# Reading a nanobody interface on an acylphosphatase

The surface covered here runs from a glycine-rich loop along the helix that follows it, then across to the end of a neighbouring strand and the segment near the C terminus. It belongs to an acylphosphatase from Alphaproteobacteria, and the binder is a 125-residue nanobody. All the structures and binding outcomes below come from computation, and none has been measured.

Target sequence: MTHTLHLVIHGRVQGVGYRAWCADEAVSRGLSGFVRNRREGTVEAVISGPSEAVAAMLEACRSGPAHAHVERIEEALAEAPPAGTGFRVAATV

Starting nanobody: QVQLVESGGGSVQAGGSLRLSCAASGSTSSIYAMGWFRQAPGKEREGVAALIPSNGKTYYADSVKGRFTVSLDNAKNTVYLQMNSLKPEDTALYYCAAINDYSGNYLNELWYDYWGQGTQVTVSA

A model of the two together, with the target as the first chain:
């Protein structure tokens, strides 16, 4: 059963290796999607795959890499998985 | 906030050389890596070279290895791209870019947060 979540991650989350950590973590869990920085200071991620792996990935995102301080994650179900395969870093918007 | 301004582009005959400069200003102490990218007409932008100021590591696309050298002048917050043995295929708009964080691939443009406006390099046969 495939779930797709759209995440907006708030806190001290840019400049701390969040994107690299997120991409490595998502790949290790067999997830597809993307992660990117947003210019307002957040990290945006779309994660898609087996429901258990998506849930575990969301929990990992609450901690992030060692120097991150995640204050809040906005989460929403997405209706469709992201285009393409694998997990990618996307351009900053 | 980081601002990047490229200079040094121009026209040269094949076999010639050019040196591009990228002056960084603003929050330059936060820069983790700087890179050079290029886009030829009708093609996707591609990574050319990158440098990590803190340890001096450099990265090059296979197509430019042995011909191009990226270097840094810390006193001026300026990164250079020395381009030797230029070929018509090197004709492109060359961009400087910077990232405040470590990357999985320093020649992948999608990791870079800050971009200059580009400088044109034209190599005639």
């Amino acid at each position: 059963m495939t779930h797709t979540l759209h995440l907006v991650i708030h806190g001290r989350v840019q400049g701390v290796g969040y994107r690299a950590w997120c991409a490595d973590e998502a790949v290790s869990r067999g997830l597809s999607g993307f992660v990117r920085n947003r210019r307002e200071g957040t990290v945006e991620a779309v994660i898609s795959g087996p429901s258990e792996a998506v849930a575990a990935m969301l929990e990992a995102c609450r901690s992030g890499p060692a120097h991150a301080h995640v204050e809040r994650i906005e989460e929403a179900l997405a209706e469709a998985p992201p285009a393409g395969t694998g997990f990618r870093v996307a351009a900053t918007v | 906030q980081v601002q990047l301004v490229e200079s040094g582009g121009g026209s040269v005959q094949a076999g010639g050389s050019l040196r591009l400069s990228c002056a960084a200003s603003g929050s330059t102490s936060s820069i983790y890596a700087m890179g050079w990218f290029r886009q030829a007409p009708g093609k996707e932008r591609e990574g050319v070279a990158a440098l990590i100021p803190s340890n001096g590591k450099t990265y090059y696309a296979d197509s430019v290895k042995g011909r191009f050298t990226v270097s840094l002048d810390n006193a001026k917050n300026t990164v250079y791209l020395q381009m030797n043995s230029l070929k018509p295929e090197d004709t492109a708009l060359y961009y400087c870019a910077a990232i405040n964080d470590y990357s999985g691939n320093y020649l992948n443009e999608l990791w870079y947060d800050y971009w200059g406006q580009g400088t044109q390099v034209t190599v005639s046969a």

Numbering is sequential along each chain, so it does not follow an antibody scheme. In the starting model, CDR3 makes the contacts. Binder D101 touches target G15 and hydrogen-bonds to the backbone of V16 and G17, while binder Y102 rests on G17 and A20. Binder L110 lies against target V89 and A91, and binder W111 covers R19, A20 and V89. Binder D113 forms a salt bridge with target R19 and hydrogen bonds with N37, R39 and T92.

Each mutant carries one replacement in the binder, made on the best design so far, which I call the incumbent.

## The rim of the site and beyond

Given L110D, the mutant is expected to fall far short of the incumbent in binding. The leucine rests on target V89 and A91, whereas with aspartate the model cannot place the binder reliably. A carboxylate is costly to strip of water, and this nonpolar patch probably offers little in return.

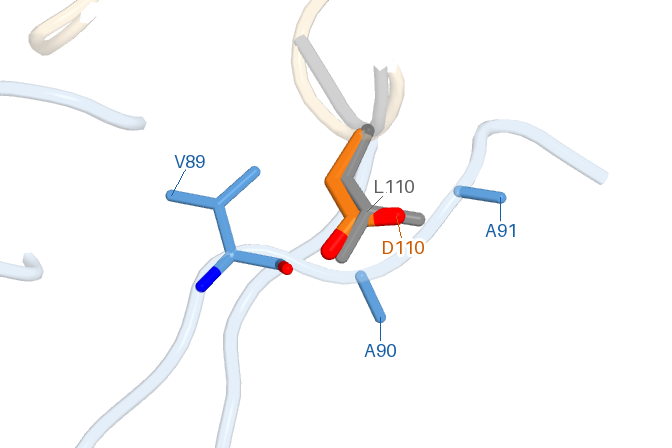
L110D laid onto the earlier pose beside target V89, A90 and A91, with the old side chain gray, the new one orange and target residues blue. The close-ups each come from a single predicted structure, whose polar contacts are dashed; the text counts only contacts that most of the models share.

With Y112K in place, the binder is predicted to underperform the incumbent badly. The tyrosine has no consistent contact with the target, yet the lysine mutant has no dependable pose, so the contacts don't explain the loss. Perhaps the ring supports the CDR3 conformation that presents its neighbours W111 and D113.

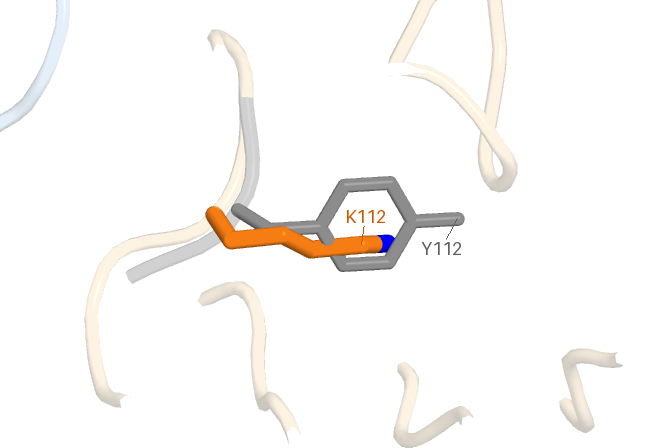
Y112K, with no target residue near enough to draw.

If the binder takes on G104H, its predicted engagement with the target is enhanced. Glycine makes no lasting contact here. Histidine reaches the target helix, lying against A20 and hydrogen-bonding to both the A20 backbone and D24. Binder Y102 loses its contact with target G17, but the trade seems worthwhile, plausibly because an imidazole can both cover a small nonpolar residue and donate a hydrogen bond to an acid. This mutant becomes the incumbent.

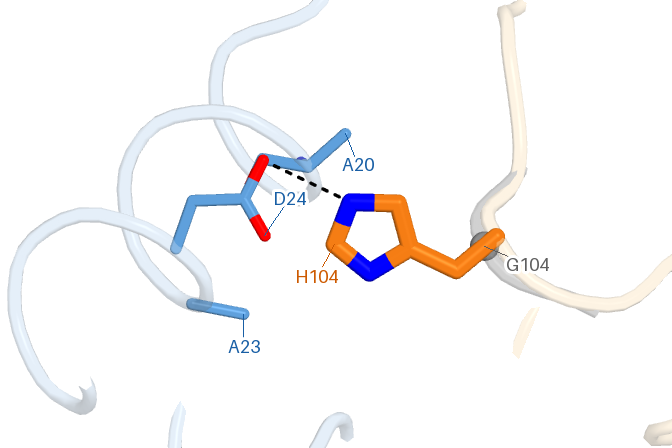
G104H next to target A20, A23 and D24.

Given L110N, the mutant is expected to surpass the incumbent in binding. In the incumbent's model, the leucine touches only target A91. Asparagine fits against V89, A90 and A91 and hydrogen-bonds to the V89 backbone, although binder D101 gives up a hydrogen bond to the backbone of target G15. Set beside L110D, this suggests that the patch welcomes a polar group if it is neutral and can pair with exposed backbone. L110N is carried forward along with G104H.

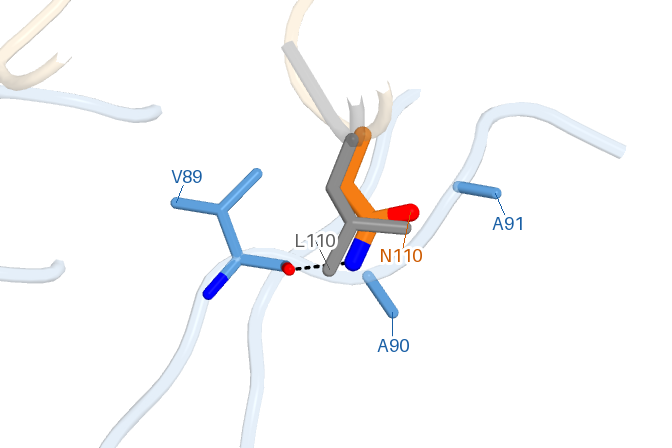
L110N alongside target V89, A90 and A91.

With K57S in place, the modelled binding about matches the incumbent's. This position is in CDR2, and neither lysine nor serine keeps up any contact with the target, which fits the lack of effect. The incumbent retains K57.

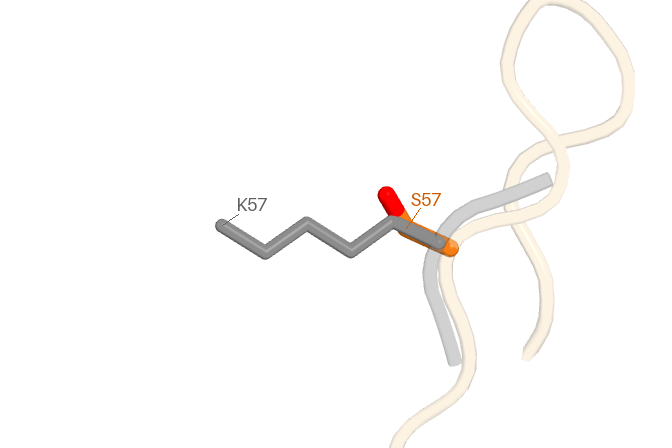
K57S, with no target residue within drawing range.

## Around the target's R19

If the binder takes on W111E, its engagement is predicted to be severely impaired. The tryptophan spreads over target R19, A20 and V89, and its backbone hydrogen-bonds to R19. With glutamate, no convincing complex emerges. An acid near an arginine can look attractive, but it probably cannot stand in for a broad ring covering both the arginine and two nonpolar side chains.

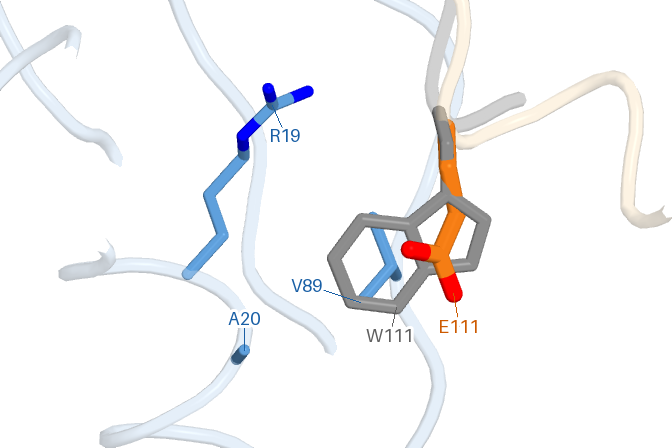
W111E with target R19, A20 and V89.

Given D113N, expected binding falls far below the incumbent's. Aspartate makes a salt bridge with target R19 and hydrogen bonds with N37 and T92, and asparagine keeps only the bond to T92. Binder D101 picks up contacts with target G15 and G17, which evidently do not compensate. Since the two side chains are nearly the same size, the negative charge is the likely requirement.

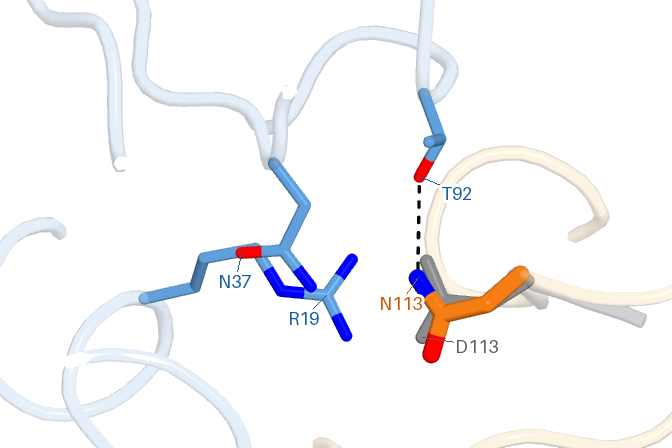
D113N among target R19, N37 and T92.

With D113L in place, the binder is computed to do much worse than the incumbent. The aspartate's links to target R19, N37 and T92 give way to a complex with no trustworthy pose. Leucine has a similar branched shape but neither charge nor hydrogen-bonding groups, so it would presumably leave these polar residues without a partner.

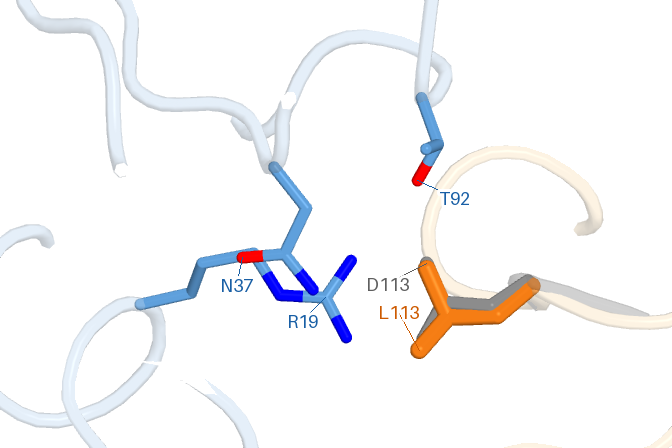
D113L laid onto the earlier pose, near target R19, N37 and T92.

If the binder takes on I99L, its predicted engagement is roughly preserved. Isoleucine only grazes target R19, and leucine does the same. Moving a methyl branch at such a marginal contact seems to matter little, and I99 stays.

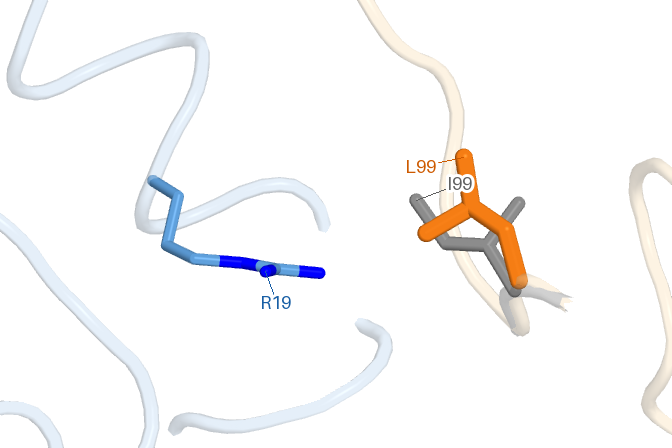
I99L near target R19.

## The target's C-terminal segment

Given N110Q, the mutant is expected to bind far more weakly than the incumbent. Asparagine hydrogen-bonds to the backbone of target V89 and contacts V89, A90 and A91. Glutamine bonds to the A91 backbone and touches only that residue. The amide is the same, but one extra methylene apparently carries it past the spot where it fits well.

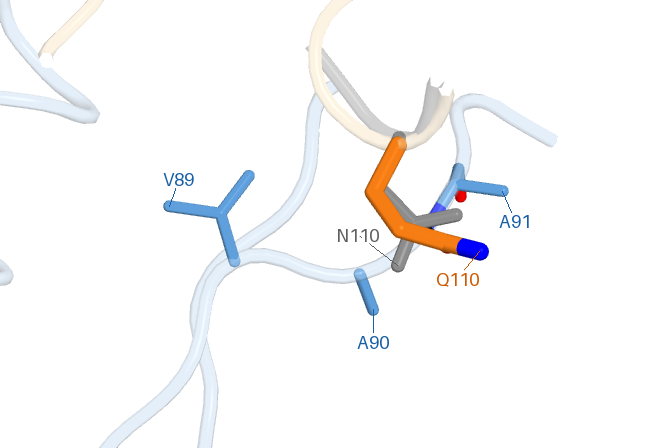
N110Q beside target V89, A90 and A91.

With N110S in place, the binder is predicted to underperform the incumbent, though less drastically. Serine touches only target A90 and loses the hydrogen bond to V89, while binder Y102 also loses contact with target A20. Serine is probably too short to span the patch, so being neutral and polar is not enough. N110 remains.

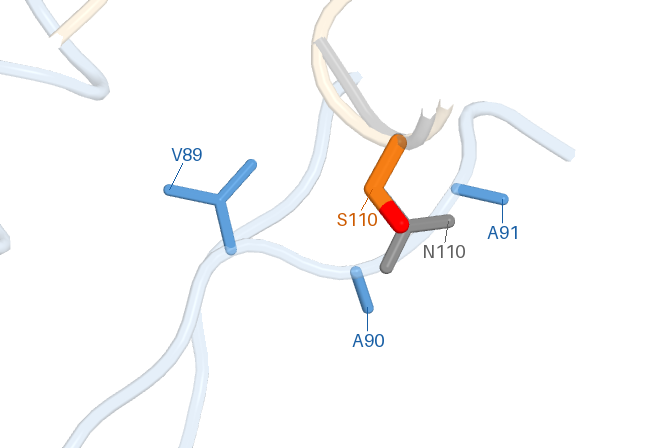
N110S beside target V89, A90 and A91.

## The glycine-rich loop and the adjoining arginine

If the binder takes on D101G, its modelled engagement is greatly impaired. In the incumbent, the aspartate sits against target G15 and hydrogen-bonds to the G17 backbone. With glycine, the binder finds no well-defined position. Removing the side chain likely takes away the group that engages this loop, and it may also loosen CDR3.

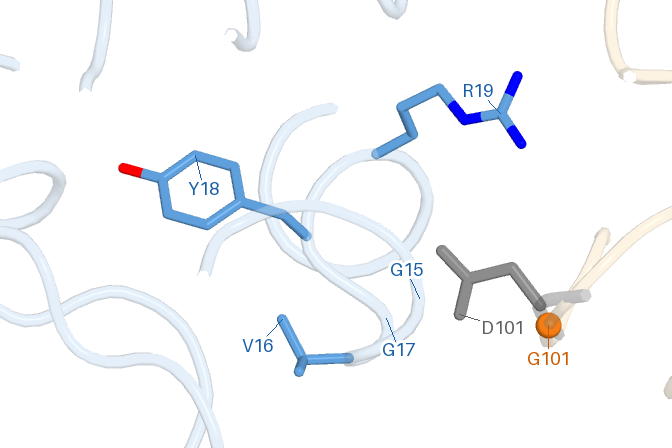
D101G laid onto the earlier pose, with target G15, V16, G17, Y18 and R19.

Given D101L, the mutant is expected to trail the incumbent by a wide margin. In place of the aspartate's contacts with target G15 and G17, there is again no credible docking. A glycine-rich loop presents mostly backbone, and leucine offers bulk with nothing to accept a hydrogen bond from it.

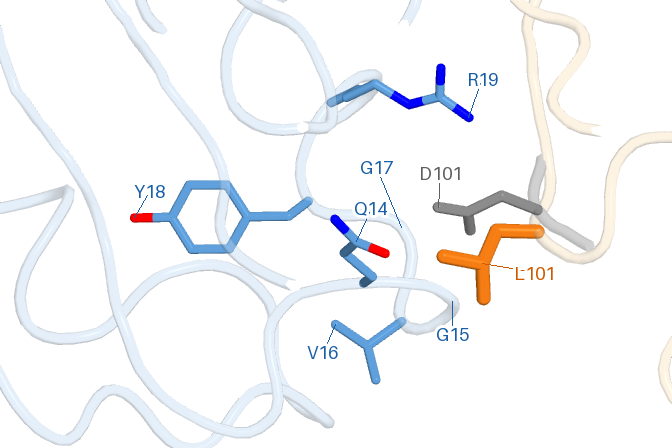
D101L laid onto the earlier pose, with the target stretch from Q14 to R19.

With W111V in place, predicted binding is far poorer than the incumbent's. Valine keeps the backbone hydrogen bond to target R19 and the contact with V89, but it no longer lies against R19 or A20. Binder H104 gains some packing against target D24, without rescuing the result. Together with W111E, this points to the tryptophan's large, flat surface as the useful feature, since a small hydrophobic group does not suffice.

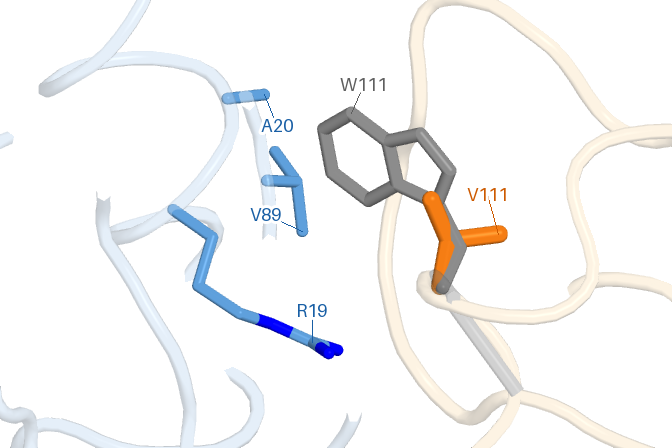
W111V with target R19, A20 and V89.

If the binder takes on D113G, its engagement is expected to suffer heavily. Glycine has no side chain to replace the salt bridge to target R19 or the hydrogen bonds to N37 and T92, and the pose becomes uncertain. An amide, a hydrocarbon and a bare backbone all fare badly here, which strengthens the case for the carboxylate.

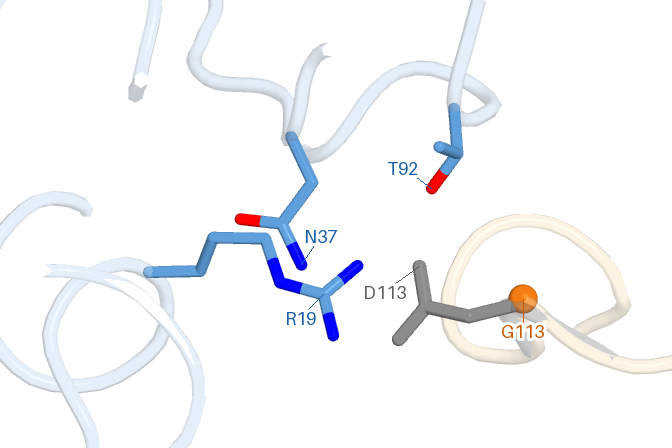
D113G laid onto the earlier pose, near target R19, N37 and T92.

Given D101Y, the mutant is predicted to fall well short of the incumbent, by a large margin. The compact aspartate fits against target G15 and G17, whereas tyrosine yields no reliable arrangement of the two proteins. Its hydroxyl can hydrogen-bond, but it is uncharged and sits at the end of a ring that may be too large for the space.

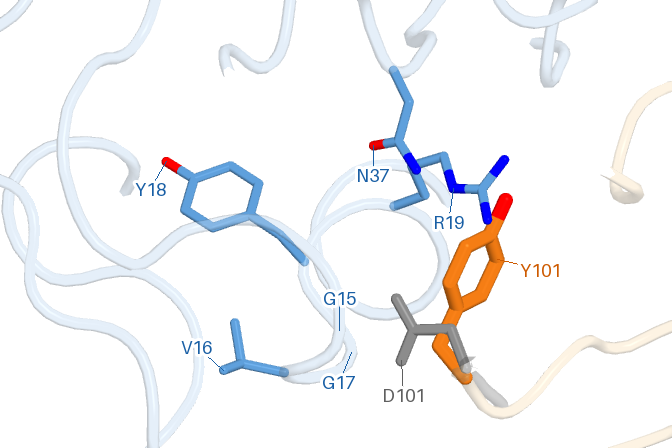
D101Y laid onto the earlier pose, with target G15 through R19 and N37.

With D101N in place, the computed binding lags far behind the incumbent's. Asparagine hydrogen-bonds to the backbone of target G15 instead of G17, and it touches G15, V16 and G17. That looks like a respectable fit, so the contacts alone don't account for the drop. All four replacements at 101 remove a negative charge, however, and my inference is that the loop's backbone NH groups, with target R19 nearby, prefer an anion.

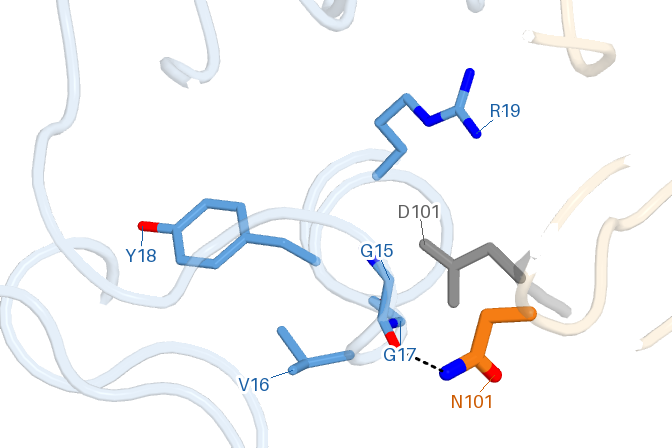
D101N against target G15, V16, G17, Y18 and R19.

## What this target wants from a binder

The best design overall carries G104H and L110N. It is predicted to bind far better than the starting nanobody, and its interface is modelled with confidence.

Final nanobody: QVQLVESGGGSVQAGGSLRLSCAASGSTSSIYAMGWFRQAPGKEREGVAALIPSNGKTYYADSVKGRFTVSLDNAKNTVYLQMNSLKPEDTALYYCAAINDYSHNYLNENWYDYWGQGTQVTVSA

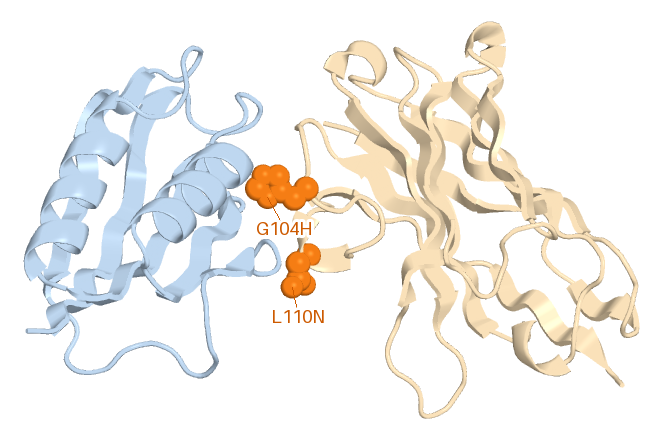
The whole final complex, with the target pale blue, the binder pale orange and the side chains at G104H and L110N as orange spheres.

The predictions favor a CDR3 with two aspartates and a large aromatic residue. Binder D101 faces the backbone of the target's glycine-rich loop, D113 pairs with target R19 while bonding to N37 and T92, and W111 covers R19, A20 and V89. At the rim, they favor histidine at binder 104 to reach target A20 and D24, and asparagine at 110, whose neutral amide has the length to meet the V89 backbone. Binder Y102 also rests on target A20, though it is not varied here.

The predictions argue against neutralizing either aspartate, even to asparagine, and against shrinking the tryptophan or making it acidic. They also disfavor an acid, a longer amide or a short hydroxyl at 110. K57S and I99L make little predicted difference, but lying outside the contact surface does not guarantee that freedom: Y112 has no steady partner on the target, and the models still strongly prefer it to lysine.